Substitutions in a minibinder against a hookworm PX domain-containing protein

Our target is a PX domain-containing protein from Ancylostomatidae, possibly just one domain of it: MFKHDIFISDVLSKMRKPPAISCDVITTSDKKTIFAVRVDSGPMIRKKIEDFEKLYSKFKDNLPVSTAAPPKKKLLQADAKLQEKRRQWIVALSQTLLSNYYS

Our starting design is a helical minibinder of 90 residues: SERERKEREAEEVRKEIREIVMPIMGSRENFEELVSLAKNGRAEEAAQLLQTGFLRFLQDSPDFDEILRKIRRLGQLKARLVELERELRQ

Folding the sequences together gives this model.
Amino acid sequence: MFKHDIFISDVLSKMRKPPAISCDVITTSDKKTIFAVRVDSGPMIRKKIEDFEKLYSKFKDNLPVSTAAPPKKKLLQADAKLQEKRRQWIVALSQTLLSNYYS
Amino acid sequence: SERERKEREAEEVRKEIREIVMPIMGSRENFEELVSLAKNGRAEEAAQLLQTGFLRFLQDSPDFDEILRKIRRLGQLKARLVELERELRQ
Repeated sequence: MFKHDIFISDVLSKMRKPPAISCDVITTSDKKTIFAVRVDSGPMIRKKIEDFEKLYSKFKDNLPVSTAAPPKKKLLQADAKLQEKRRQWIVALSQTLLSNYYS
Repeated sequence: SERERKEREAEEVRKEIREIVMPIMGSRENFEELVSLAKNGRAEEAAQLLQTGFLRFLQDSPDFDEILRKIRRLGQLKARLVELERELRQ
């Protein structure tokens, strides 16, 4: 018979693998780009590309070698194409972090 | 007894898991929601909430090496607890 606070360990044992990560690109009225990340249908995490680049940099040495580096802006690249590459990269990075450190 | 020793170890593991998870949730309200969902058998919703909290926690963390070690420790504790609970069910 277990104590009342053991339910967190049960949740950890039943965590879904892999989670569905989604990311929306939002352009604010002042032309800044926000990435809205969601795990399944859960609460939204709203962050700038710099926040994800810092996150990658902090964990780089502890991520699988196959983990992609942040997309870099190319000369003459359309902004929308860059933001779509960033969106895809954020989804992949988030999936990797959740899989690598919880599974 | 061997069973009593395993039960004590499981309690210690659960306590350490809680100490790591509470900051991940970011607020008492979020932590209490996680516990409530888990307690009421809504484990999938609880897991979704915890994974969201974890992703936000990684984004907002000021420190770095200690938190990374605790996250890795959480994975180790999860694995050990699964093993202990299986053994205790025999």

Every structure and binding outcome here is computed, and none is measured.

Let's begin with the site. Binder helices 1 and 2 meet a target helix bearing Phe7, Ile8 and Leu12. Binder helix 3 runs past target Met15, Asp40 and Ile45, and joins helix 4 against target Phe59 and Tyr101. Each step modifies the current lead, meaning the best design so far, and is compared with it.

We start with K39M, whose predicted binding resembles that of the starting design. Lysine and methionine at this helix 2 position both rest on target Phe7, so a long, flexible chain seems to serve with or without a charge. We keep the lysine.

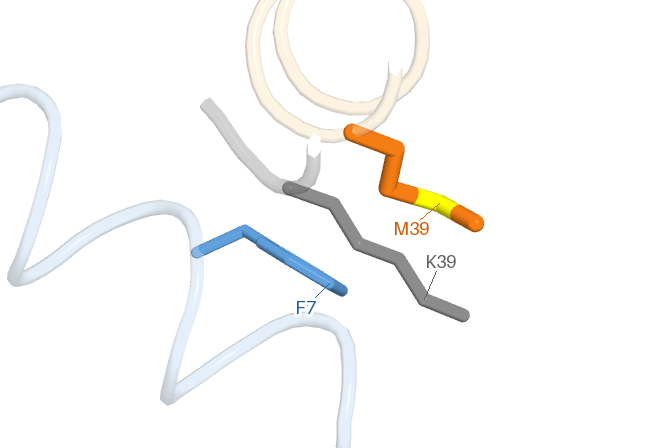
K39M beside target Phe7, with the old side chain in gray, the new one in orange and the target in blue. Each close-up shows one of several predicted models, with close polar atoms joined by dashes; some don't hold up in repeat predictions, and the text doesn't count them.

Q51F renders the binder neither more nor less potent in the prediction. In helix 3, Gln51 touches target Met15, while phenylalanine also reaches Pro19, Val39, Leu98, Tyr101 and Tyr102. Meanwhile binder Phe54 loses target Tyr102. The wider contact brings no clear benefit, and the lead stands.

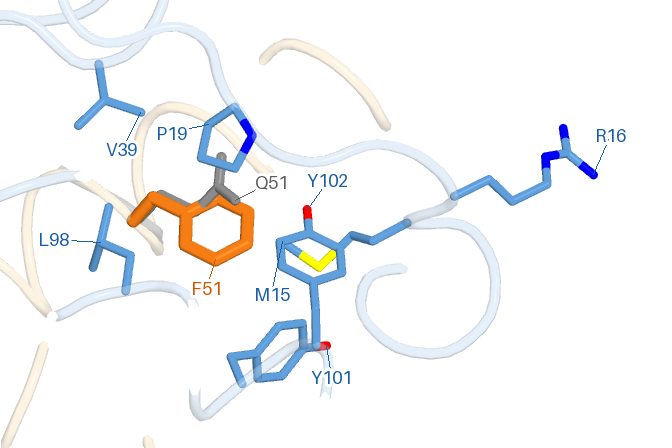
Q51F among target Met15, Pro19, Val39, Leu98, Tyr101 and Tyr102.

In the V21W variant, modelled recognition of the target is far poorer. Val21, in helix 1, sits against target Ile8, and with tryptophan the binder cannot be placed reliably. The large ring probably does not fit, and valine stays.

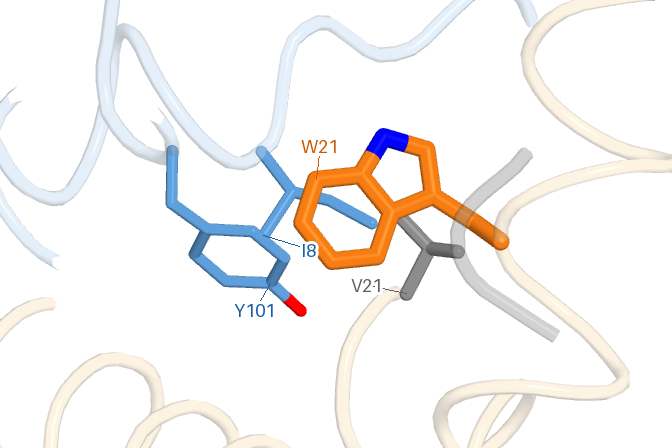
V21W with target Ile8 and Tyr101.

Next comes F54R/L55K, whose predicted binding trails that of the current lead. In helix 3, Phe54 covers target Tyr101 and Tyr102, and Leu55 meets target Ile45 and Ser94. The variant has no dependable bound arrangement and is set aside. Burying charges in this largely nonpolar patch is a likely cost, though we cannot separate the two substitutions.

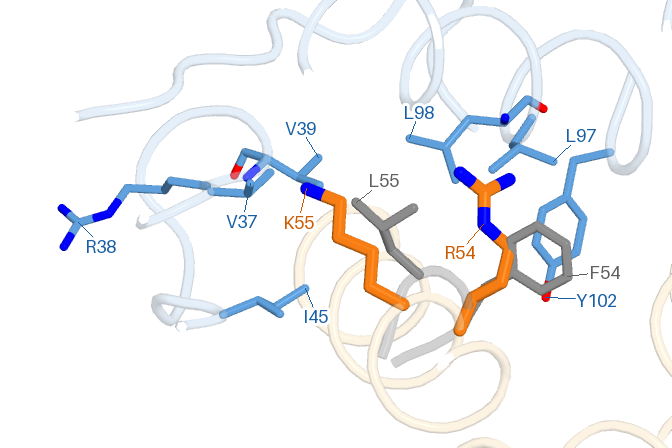
F54R/L55K laid onto the earlier design's pose, near target Val39, Ile45, Leu97, Leu98 and Tyr102.

K78Y leaves expected potency about where it was. Lys78, in helix 4, touches target Leu12 and hydrogen-bonds to its backbone. Tyrosine gives up that bond but lies along target Ser9, Leu12 and Ser13, perhaps an even trade. The lead is unchanged.

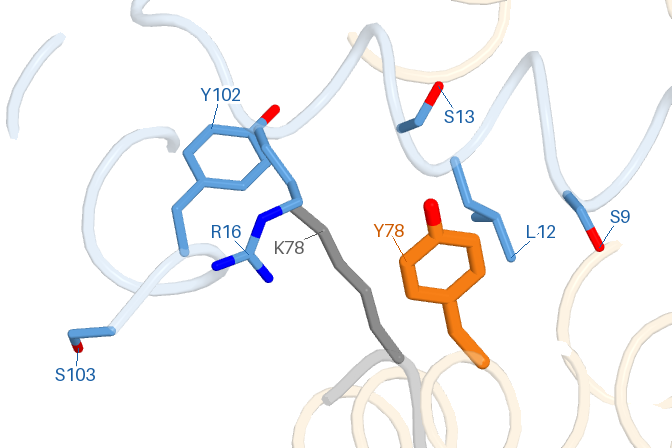
K78Y with target Ser9, Leu12, Ser13 and Arg16.

With I17R, computed recognition is intact. Ile17, in helix 1, leans on target Leu12, whereas arginine finds no lasting partner on the target. That contact appears dispensable, but with nothing gained we keep isoleucine.

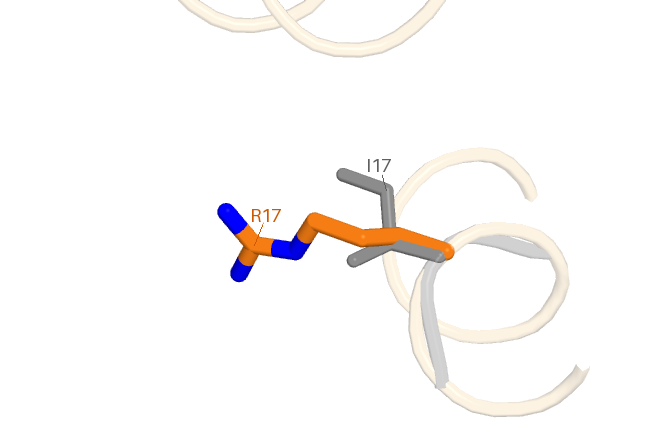
I17R, with the old binder laid onto the new pose and no target residue near enough to draw.

Predicted binding by the I24R variant falls behind that of the current lead. Ile24, in helix 1, has no persistent target contact, yet the variant's placement becomes uncertain. The contacts don't explain this, although arginine might disturb the binder's own packing. We leave it behind.

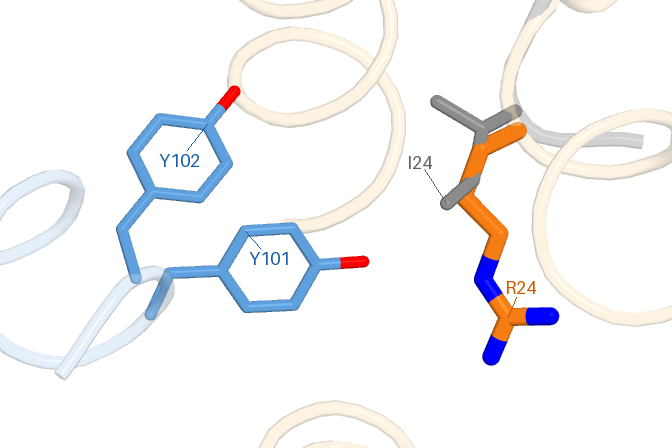
I24R with target Tyr101 and Tyr102.

L68V makes little difference to modelled potency. Leu68, in helix 4, reaches target Phe59 and Tyr101. The shorter valine reaches neither, and binder Ile71 also loses Tyr101. These contacts seem to matter little in this design, and the starting sequence remains our lead.

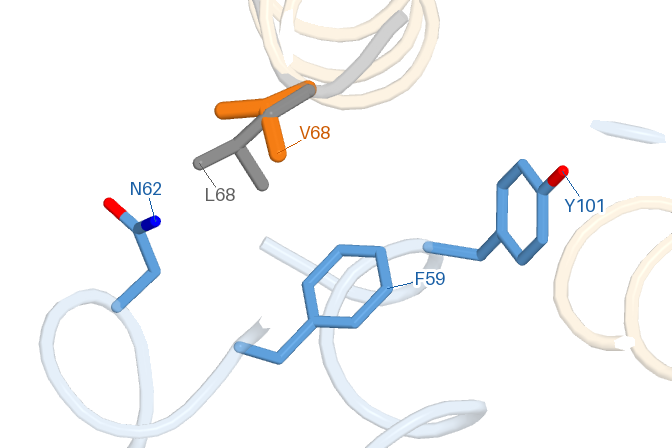
L68V with target Phe59, Asn62 and Tyr101.

In the L58Y variant, predicted recognition is better. Leu58, in helix 3, rests on target Phe59. Tyrosine keeps that contact, adds packing against target Leu97 and hydrogen-bonds to the Leu97 backbone, while its own backbone bonds to target Lys58. A ring with a polar tip plausibly suits a nonpolar surface with an available backbone group. This becomes the current lead.

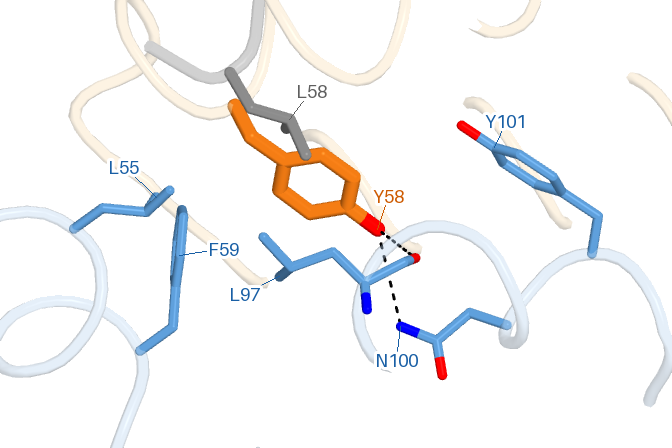
L58Y among target Leu55, Phe59, Leu97, Asn100 and Tyr101.

Now we try Q48E, and computed binding falls far short of the new lead. Gln48, in helix 3, lies against target Asp40 and hydrogen-bonds to Ser41. With glutamate, no convincing complex emerges. The two side chains are almost the same shape, so repulsion from Asp40 is the natural suspect. Glutamine stays.

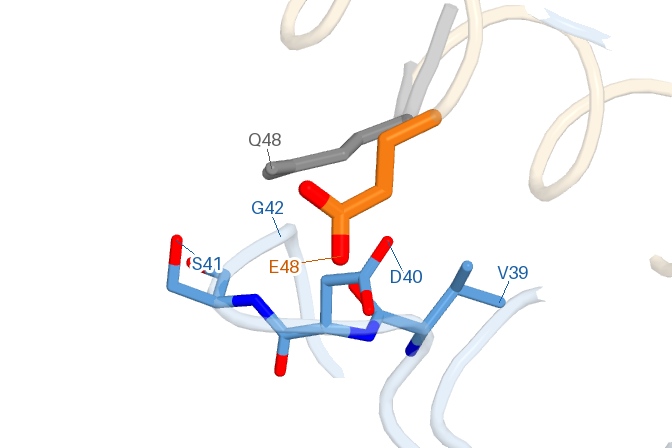
Q48E laid onto the earlier design's pose, beside target Val39, Asp40, Ser41 and Gly42.

Q59N is predicted to render the binder much less potent. Gln59, near the end of helix 3, touches target Lys47 and Leu55, while the variant has no reliable placement. Asparagine retains the amide but is one carbon shorter, which suggests that reach matters, or perhaps glutamine's greater liking for helices. The lead holds.

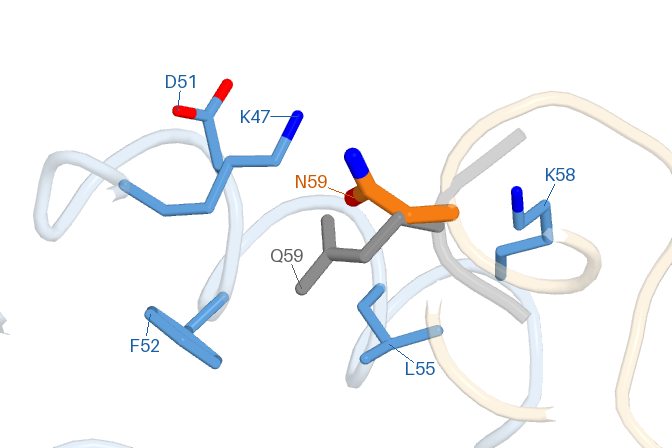
Q59N laid onto the earlier design's pose, near target Lys47, Phe52, Leu55 and Lys58.

In the L84F variant, modelled recognition is much poorer. Leu84, in helix 4, makes no sustained contact with the target, yet phenylalanine leaves the bound arrangement in doubt. The interface offers no explanation, and crowding within the binder is only a guess. We retain leucine.

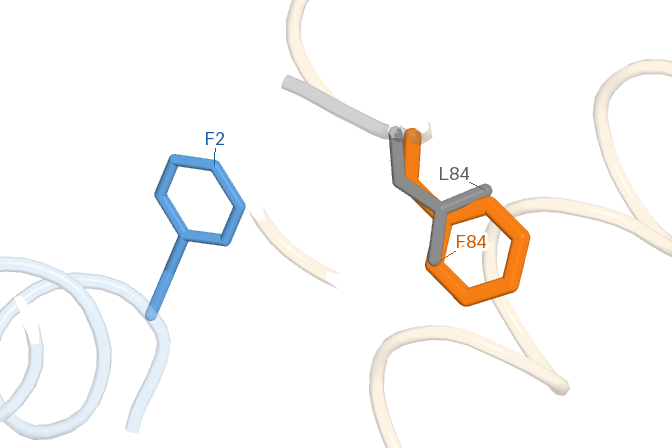
L84F with target Phe2.

Predicted binding by the F64P variant far surpasses that of the current lead. Phe64, at the beginning of helix 4, touches target Phe59 and Asn62. Proline sits against target Lys58 and Phe59, while binder Asp65 gains a hydrogen bond to Asn62 and binder Leu68 gains contact with Phe59. Proline is often comfortable in a helix's first turn, and it may steady this corner and position its neighbours. We carry it forward with L58Y.

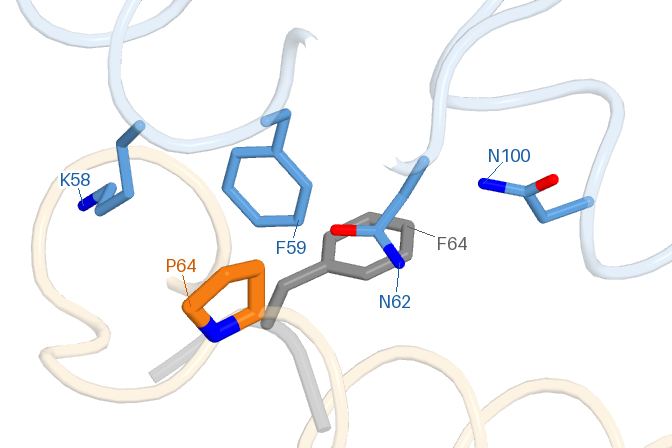
F64P with target Lys58, Phe59, Asn62 and Asn100.

The next step, L68K, sharply lowers expected potency. Binder Leu68 now touches target Phe59, Asn62 and Asn100, and lysine keeps only Asn62. Recall that valine was tolerated here, though in an earlier lead. The trouble may be a charge beside Phe59, or the position may matter more now. Leucine stays.

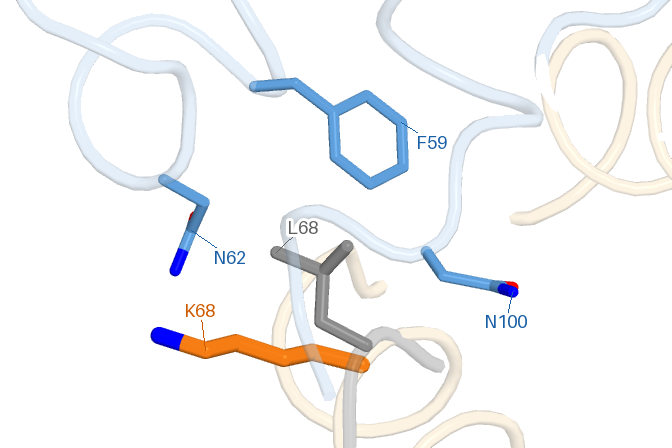
L68K with target Phe59, Asn62 and Asn100.

With F54M, computed recognition is far better. In this lead, Phe54 of helix 3 meets target Met15, Leu98 and Tyr101. Methionine keeps Met15 and Leu98, and binder Arg72 gains contact with target Asn100. A flexible nonpolar chain may settle here more easily than a rigid ring, which also fits the poorer result when this position and its neighbour were charged. F54M joins the current lead.

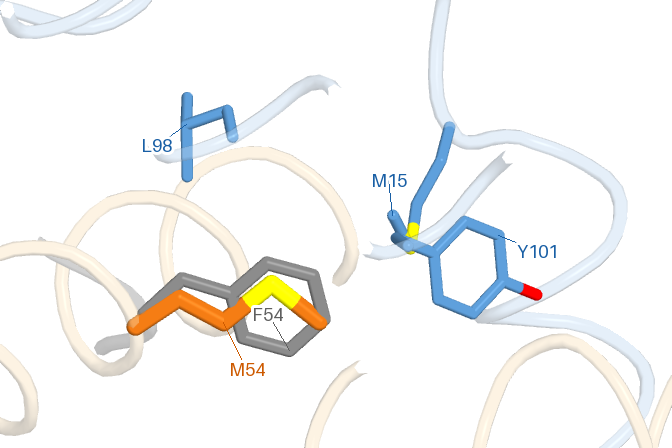
F54M with target Met15, Leu98 and Tyr101.

Modelled binding by the K78F variant lags far behind that lead. Binder Lys78 now hydrogen-bonds to target Ser9 and Ser13. Phenylalanine lies against both, along with Leu12 and Arg16, but its ring cannot make those bonds. Tyrosine was tolerated earlier, so a polar tip may matter, although the two rings were tried in different leads. We keep lysine.

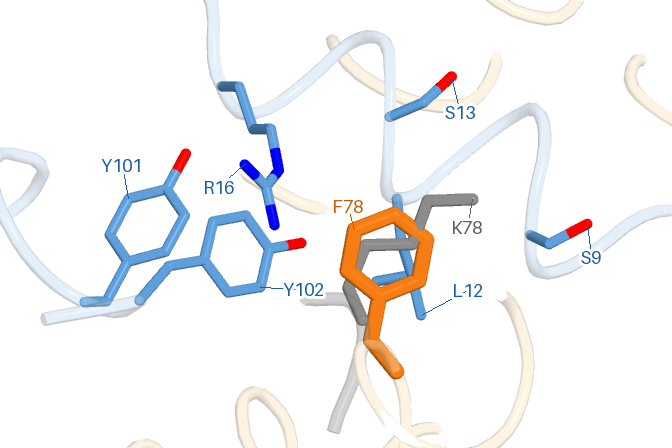
K78F with target Ser9, Leu12, Ser13 and Arg16.

L34M/I67A renders the binder more potent in the prediction. Position 34, in helix 2, still touches target Val11, and position 67, in helix 4, still touches target Phe59. Elsewhere, binder Phe31 gains target His4 and binder Val21 loses target Ile8, among other shifts. The helices may be seated a little differently, but neither substitution can take the credit alone. Both are kept.

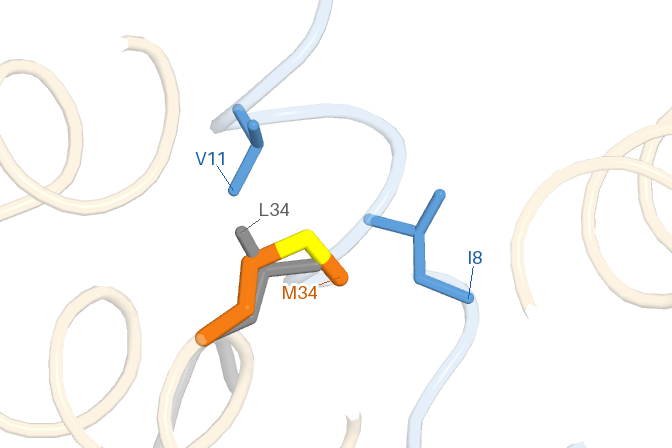
L34M with target Ile8 and Val11.

That gives our best design, L34M/F54M/L58Y/F64P/I67A, predicted to bind far better than the start and with a confidently modelled interface: SERERKEREAEEVRKEIREIVMPIMGSRENFEEMVSLAKNGRAEEAAQLLQTGMLRFYQDSPDPDEALRKIRRLGQLKARLVELERELRQ

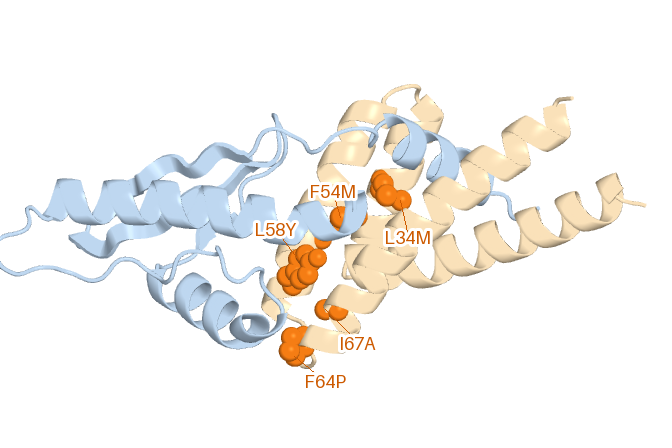
The whole final complex, with the target pale blue, the binder pale orange and the side chains that differ from the start as orange spheres.

So what does this target want? Around its Phe59, Leu97 and Leu98, the predictions favor a binder with flexible, nonpolar methionine at 54, tyrosine at 58 to combine packing with hydrogen bonding, and proline at 64 to open helix 4. They favor binder Met34 and Ala67 as a pair, against target Val11 and Phe59. They also support keeping glutamine at binder positions 48 and 59, nonpolar side chains at 55 and 68, a small one at 21 and a polar-tipped one at 78.

They disfavor a negative charge beside target Asp40, positive charges at binder 54 and 55 together or at 68, a shorter amide at 59, tryptophan at 21 and phenylalanine at 78. And although binder Ile24 and Leu84 have no steady hold on the target, the predictions prefer them to the charged or bulkier replacements we tried.